# Side-chain replacements in a nanobody against a RelE/ParE family toxin

The target is a type II toxin-antitoxin system RelE/ParE family toxin from Cyanophyceae, and the site poses a problem of mixed chemistry. Arginines and lysines lie among methionine, proline, isoleucine and tryptophan side chains. A binder has to accommodate positive charges, which are costly to remove from water, while covering the nonpolar surface between them.

Target sequence: MTYRVRITPTAFADAEGFYLWIRHDSPEAAADWFNGLFEAIETLASMPRRCPIAPETKLVGQKIRCLLYKKYYRILYGVEGETVRIYHIRHTSQQWMTREEFLREP

Starting nanobody (VHH) sequence: EVQLVESGGGLVQPGGSLTLSCAASGFTGIIDYMAWYRQAPGKKRELVAGIDSDGSTLYMDSVKGRFTISRDNAKNSVYLQMNSLRAEDTAVYYCAANDDTDESDDGSLNYWGQGTLVTVSS

Backbone model:
Amino acid sequence: MTYRVRITPTAFADAEGFYLWIRHDSPEAAADWFNGLFEAIETLASMPRRCPIAPETKLVGQKIRCLLYKKYYRILYGVEGETVRIYHIRHTSQQWMTREEFLREP
Amino acid sequence: EVQLVESGGGLVQPGGSLTLSCAASGFTGIIDYMAWYRQAPGKKRELVAGIDSDGSTLYMDSVKGRFTISRDNAKNSVYLQMNSLRAEDTAVYYCAANDDTDESDDGSLNYWGQGTLVTVSS
Repeated sequence: MTYRVRITPTAFADAEGFYLWIRHDSPEAAADWFNGLFEAIETLASMPRRCPIAPETKLVGQKIRCLLYKKYYRILYGVEGETVRIYHIRHTSQQWMTREEFLREP
Repeated sequence: EVQLVESGGGLVQPGGSLTLSCAASGFTGIIDYMAWYRQAPGKKRELVAGIDSDGSTLYMDSVKGRFTISRDNAKNSVYLQMNSLRAEDTAVYYCAANDDTDESDDGSLNYWGQGTLVTVSS
């Protein structure tokens, strides 16, 4: 019932990139955004299959789900046994990830 | 032709009870998750309760202990037992679901019913 949530180094780097981008305009907004992102990610410890299949699934060739955070941030993850693994954080303005992009290390 | 059809809404006095039902048809994959949402006039649609394929449940804080979600996998149906109803529970209630194959561009659930009105009024 309760899953272990693991954030990959790539997903963490994605989150840091967005944090820094927002921080350029408002350090307070960036901190709030960053904290809220991790709170949203932690909700995936319960019922991670509640979020639907992401379009990246067909492009990457593995089942990828998307949790939408604050309308514009796509948390891409998979359910791997008793672990929820966060693969990437994307903005809705970005195109769907190709297999090569998805597998690329930071 | 996936369809979700809600029923069981109506007018009830405060403290009363209702059972909502949602029958799902036309799915070709496994239904991963079914949920009840509600929307009161002028308010955002909000999650009320959800249930996954293994029977795990979640509830919004204001309905915990009063509402119970359940599902019958053989009938592809989900139910919401609503007890101790309050005026603030007045809303259109929507059944929603996703399966394990159909993609969602924005992370929203793939399939939605038409809604059933619940009015709690003295």

All structures and outcomes here are computational predictions, not experimental measurements. Residues are numbered sequentially along each chain, without an antibody numbering scheme.

In the starting design, Asp32 of CDR1 forms a salt bridge with target Arg65 and lies against target Arg49, while its neighbour Tyr33 rests on target Met47 and Arg50. CDR2 gathers around the same methionine, and CDR3 reaches target Pro52 through Pro55, Lys58 and Trp96. Each mutant is made from the parent, meaning the best design so far, and compared with it.

## Ile51Arg

Ile51Arg in CDR2 scores about level with the parent. The isoleucine only grazes target Met47, and the arginine does the same. Binder Asp54 gains a hydrogen bond to target Tyr3, with no evident net benefit. Position 51 seems too peripheral for even a new charge to matter, and Ile51 stays.

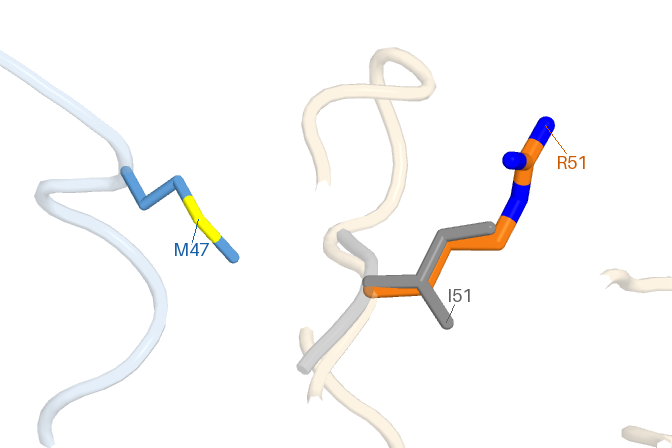
Ile51Arg beside target Met47, with the old side chain in gray, the new one in orange and the target residue in blue. Here and below, any dashes link polar atoms that lie close in one sampled model; the text goes by what most predictions agree on, which may be fewer bonds.

## Ser53Asp and Asp102Thr

Together, Ser53Asp in CDR2 and Asp102Thr in CDR3 are predicted to improve binding. Ser53 has no stable contact with the target, whereas Asp53 forms a salt bridge with target Arg49. Position 102 only brushes target Ile53, before and after. The new charge pair is the more visible explanation, but neither replacement is tested alone, so the credit cannot be assigned. Both are carried forward.

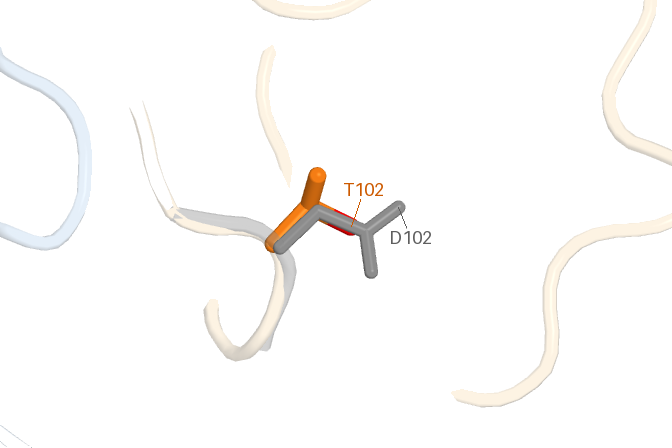
Asp102Thr, with no target residue near enough to be drawn.

## Asp32Glu

Asp32Glu in CDR1 leaves predicted binding essentially unchanged. Like the aspartate, the glutamate lies against target Arg49 and pairs with target Arg65, and elsewhere binder Glu103 picks up contact with target Ile53. Arginine is long and flexible, which may let it accommodate a carboxylate set one methylene farther out. The parent keeps Asp32.

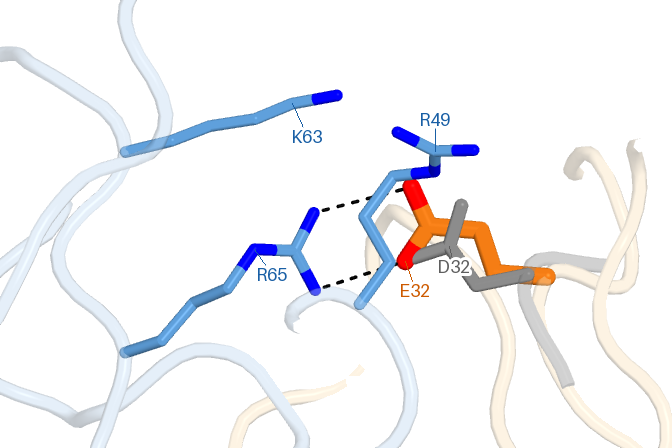
Asp32Glu with target Arg49, Lys63 and Arg65.

## Glu103Ile

With Glu103Ile in CDR3, the modelled interface improves. The glutamate lies against target Ala54, Pro55 and Lys58, but forms no salt bridge with that lysine. Isoleucine retains the Pro55 and Lys58 contacts, and the backbone of binder Asp100 gains a hydrogen bond to target Lys63.

A proline ring and the hydrocarbon stem of a lysine offer a nonpolar surface, so isoleucine probably covers it without the cost of partly desolvating an unpaired acid. A nearby lysine need not call for a negative partner. Ile103 joins the parent.

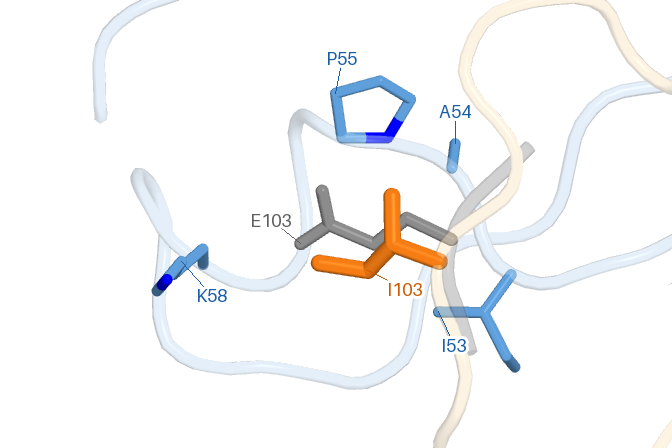
Glu103Ile with target Ile53, Ala54, Pro55 and Lys58.

## Ile103Trp

Ile103Trp, at the same CDR3 position, scores far below the parent. The tryptophan keeps target Pro55 and spreads onto target Ile53, Ala54 and Trp96, but it leaves Lys58, and the hydrogen bond from the binder's Asp100 backbone to target Lys63 disappears. The bulky indole may fit only by displacing the loop, so that touching more residues yields a poorer interface. Ile103 is retained.

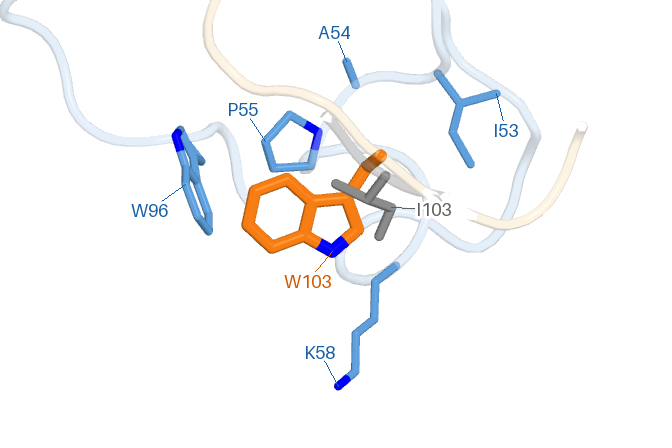
Ile103Trp with target Ile53, Ala54, Pro55, Lys58 and Trp96.

## Asp32Lys

Asp32Lys in CDR1 is expected to reduce affinity sharply. Where the aspartate meets target Arg49 and pairs with Arg65, the lysine finds no lasting contact, presumably because these arginines repel it. CDR2 also loosens: Asp53 loses its salt bridge to target Arg49, and Ser56 loses both its hydrogen bond to the target Met1 backbone and its contact with Met47. Binder Asp100 now lies against target Lys63 and pairs with Arg65, but this does not make up the loss. Asp32 stays.

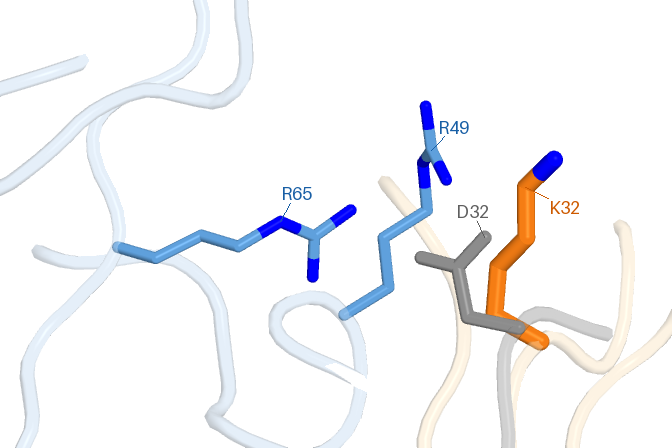
Asp32Lys with target Arg49 and Arg65.

## Ile51Leu

By the model, the CDR2 mutant Ile51Leu is about as likely to bind as the parent. Either isomer makes only glancing contact with target Met47. Around it, binder Tyr33 and Asp52 gain contact with target Arg49, and Asp52 also hydrogen-bonds to that residue's backbone. In exchange, the binder gives up the Asp53 salt bridge to Arg49, the Ser56 contact with Met47 and the Asp100 backbone hydrogen bond to Lys63. These shifts may roughly cancel, and the parent is unchanged.

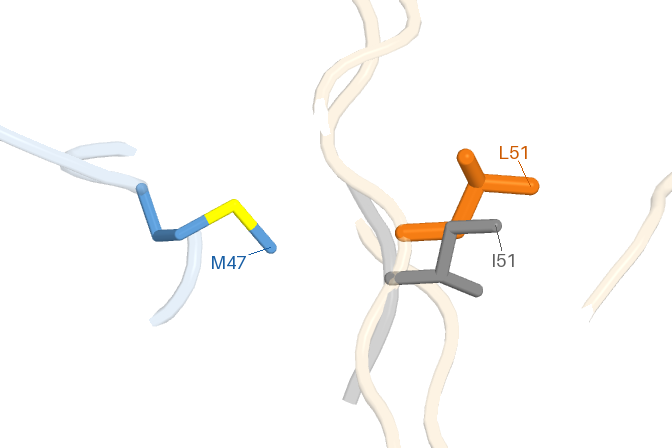
Ile51Leu beside target Met47.

## Ser56Leu

Ser56Leu in CDR2 is predicted to impair binding. The serine touches target Met47 and hydrogen-bonds to the backbone of target Met1. Leucine preserves the Met47 contact but has no hydroxyl for the hydrogen bond, and a new salt bridge between binder Asp54 and target Arg49 does not compensate. A small polar residue appears to suit this spot better, despite the methionines around it. Ser56 is kept.

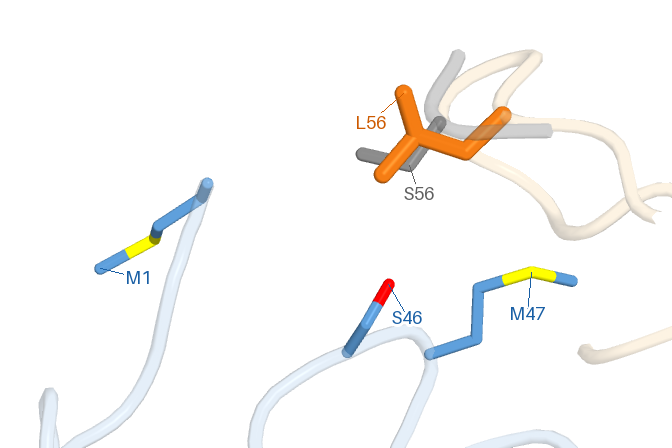
Ser56Leu with target Met1, Ser46 and Met47.

## Asp32Trp

With Asp32Trp in CDR1, the modelled interface deteriorates greatly. Tryptophan still lies against target Arg49 but cannot form the salt bridge with Arg65. Binder Asp53 loses its pairing with Arg49, and binder Asn98 leaves target Pro52. Once again, binder Asp100 engages target Lys63 and Arg65 without rescuing the mutant.

Since glutamate is tolerated at position 32 while lysine and tryptophan are not, negative charge is the likely requirement. The parent retains Asp32.

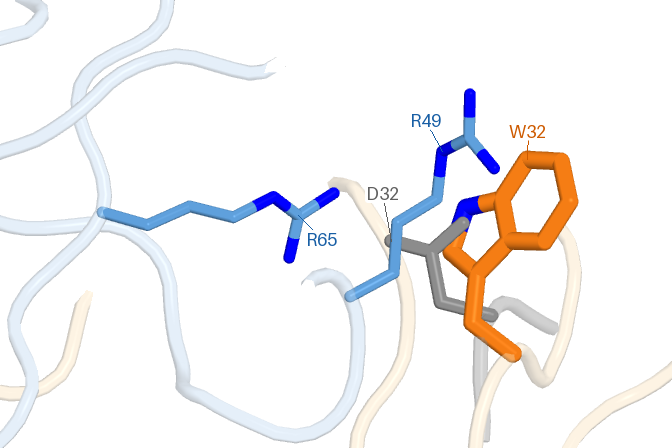
Asp32Trp with target Arg49 and Arg65.

## Asp100Ser and Leu109Trp

The CDR3 mutant combining Asp100Ser and Leu109Trp is much less likely to bind, by the model. Ser100 keeps the backbone hydrogen bond to target Lys63 but lacks the aspartate's salt bridge to it. Leu109 skims target Arg50, whereas Trp109 has no persistent target contact, and binder Ser56 also slips off target Met47. The lost charge pair may matter, or the large ring may disturb the loop, and this mutant cannot separate the two. Neither replacement is adopted.

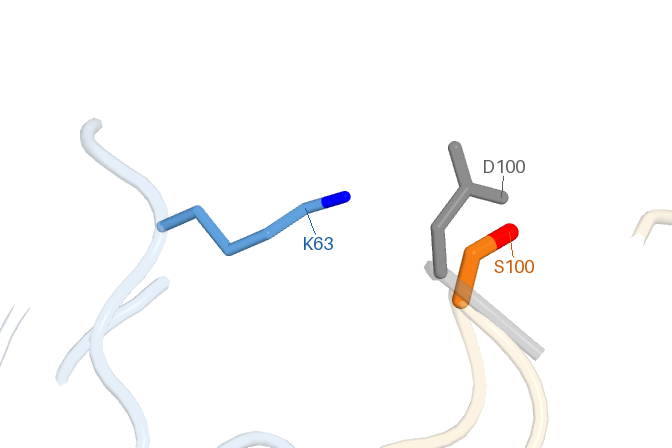
Asp100Ser with target Lys63.

## Thr57Ser and Asn98Ile

Thr57Ser in CDR2 with Asn98Ile in CDR3 leaves predicted binding much as it is. Position 57 remains at the fringe of target Met47. Ile98 extends the asparagine's contact with target Pro52 to Arg50 and Cys51, while binder Asp100 loses its salt bridge to target Lys63. Broader nonpolar contact may offset that loss, which suggests that the bridge is not indispensable in every setting. The parent keeps Thr57 and Asn98.

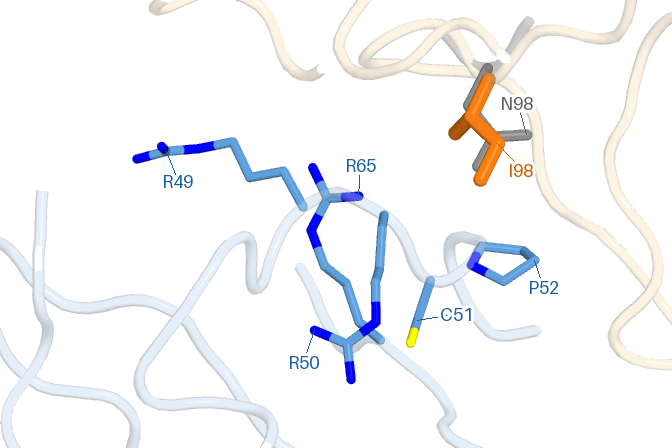
Asn98Ile with target Arg49, Arg50, Cys51, Pro52 and Arg65.

## Tyr33Glu and Asp106Tyr

Combining Tyr33Glu in CDR1 with Asp106Tyr in CDR3 gives a mutant that scores far below the parent. In the parent, Tyr33 rests on target Met47 and Arg50, and Asp106 has only a marginal contact with target Leu68. The mutant cannot be placed reliably on the target, so its contacts are unknown. Losing an aromatic ring that suits both methionine and arginine is a plausible cause, although Asp106Tyr may contribute. Both replacements are set aside.

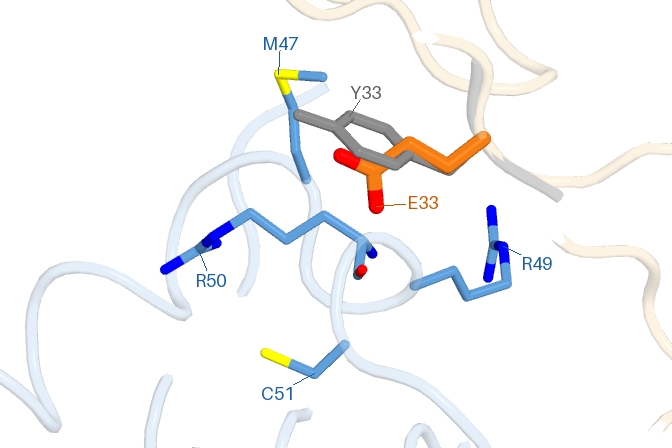
Tyr33Glu, with the mutant laid onto the parent's pose, beside target Met47, Arg49, Arg50 and Cys51.

## Asp105Tyr

Asp105Tyr in CDR3 is expected to enhance affinity. The parent's aspartate hardly reaches target Pro55 and Trp96, while the tyrosine settles against both, with no contact changes elsewhere. Aromatic rings associate well with proline and with other aromatics, so tyrosine probably matches this nonpolar patch better than a short, strongly hydrated acid does. Tyr105 is carried forward.

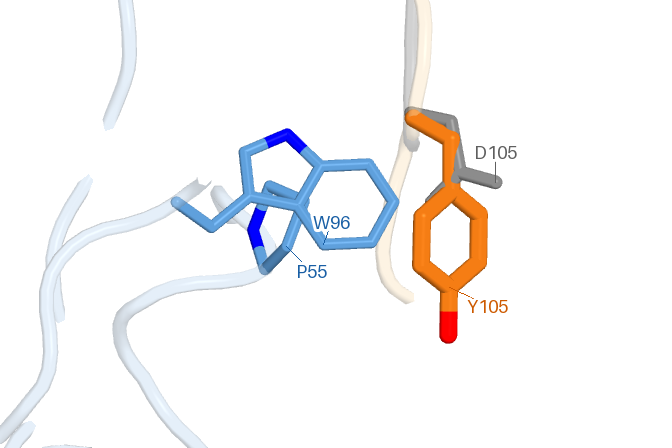
Asp105Tyr with target Pro55 and Trp96.

## Asn98Asp

Asn98Asp in CDR3 scores below the parent. The asparagine sits against target Pro52, but the aspartate only brushes it, and the backbone hydrogen bond from binder Asp100 to target Lys63 is lost. The side chains are almost the same shape, which points to charge as the cause. Despite the arginines nearby, the carboxylate gains no salt bridge to repay its desolvation. The tolerance of isoleucine here, alongside Thr57Ser, fits a preference for a neutral residue. Asn98 stays.

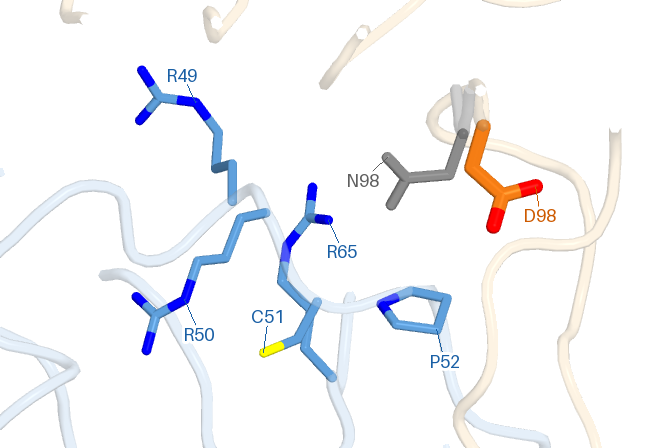
Asn98Asp with target Arg49, Arg50, Cys51, Pro52 and Arg65.

## Ser104Asp

Ser104Asp in CDR3 is predicted to impair binding severely. Both residues lie against target Pro52 and make a main-chain hydrogen bond with the backbone of target Ile53, so the contacts do not explain the result. One possibility is that the close approach of the backbones holds the carboxylate against nonpolar surface with little access to water. The parent keeps Ser104.

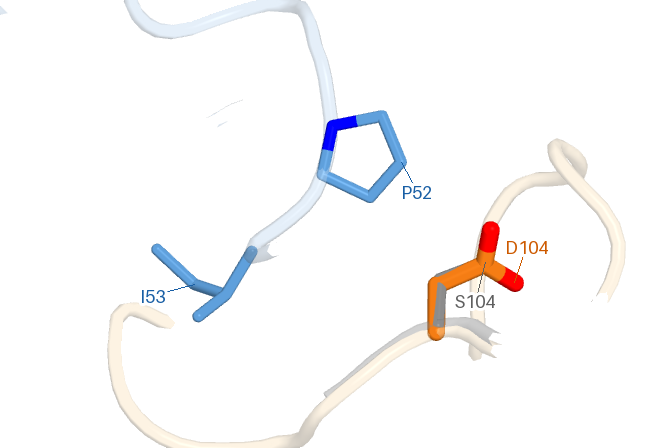
Ser104Asp with target Pro52 and Ile53.

## Thr102Val

After Thr102Val in CDR3, the modelled interface deteriorates markedly. Either residue only grazes target Ile53, so direct contact does not account for the drop, but binder Asp100 loses its backbone hydrogen bond to target Lys63. Valine has a methyl in place of threonine's hydroxyl, and that polar group may help to shape or solvate the loop. This is tentative, since Ile51Leu loses the same hydrogen bond at no net cost. Thr102 is retained.

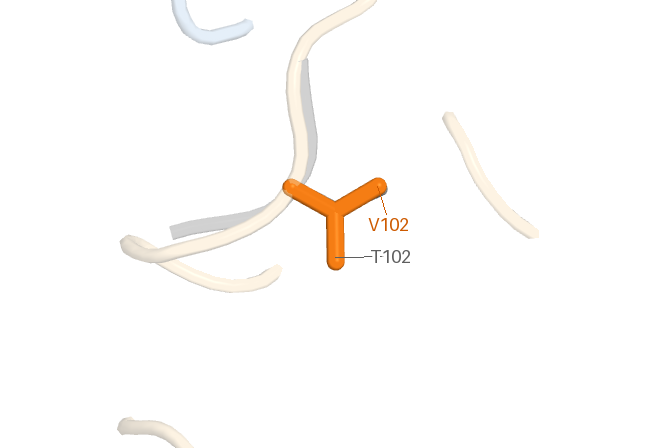
Thr102Val, with no target residue close enough to appear.

## The design with Ser53Asp, Asp102Thr, Glu103Ile and Asp105Tyr

The best design overall carries these four replacements. It scores far above the starting nanobody, and its interface is predicted with confidence.

Final sequence: EVQLVESGGGLVQPGGSLTLSCAASGFTGIIDYMAWYRQAPGKKRELVAGIDDDGSTLYMDSVKGRFTISRDNAKNSVYLQMNSLRAEDTAVYYCAANDDTTISYDGSLNYWGQGTLVTVSS

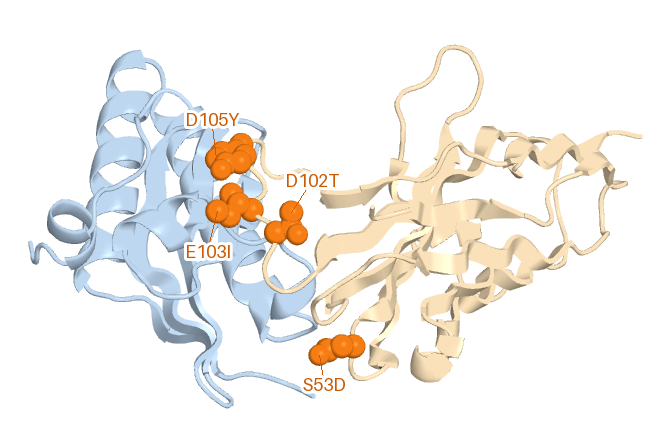
The whole final complex, with the target in pale blue, the binder in pale orange and the side chains that differ from the start as orange spheres.

The predictions favor acids where they can pair directly with the target's basic side chains. The clearest case is binder position 32, where aspartate or glutamate meets target Arg65. Binder Asp53 and Asp100 pair with target Arg49 and Lys63, respectively, and seem worth keeping, though neither position is tested on its own.

On the nonpolar surface, the predictions favor side chains of matching size and shape: isoleucine at binder position 103 against target Pro55 and Lys58, and tyrosine at 105 against target Pro55 and Trp96. Binder Tyr33 probably serves a similar purpose on target Met47 and Arg50, with binder Asp52, Ser56 and Leu58 also surrounding the methionine. Small, neutral polar residues are preferred to the alternatives tried at binder Ser56, Thr102 and Ser104, and position 98 does best uncharged.

The changes to avoid, by the model, are loss of the acid at binder position 32, an acid at 98 or 104 beside target Pro52, tryptophan at 103, and nonpolar replacements for the hydroxyl-bearing residues at 56 and 102. Basic as this site is, added negative charge appears useful only where it has a specific partner.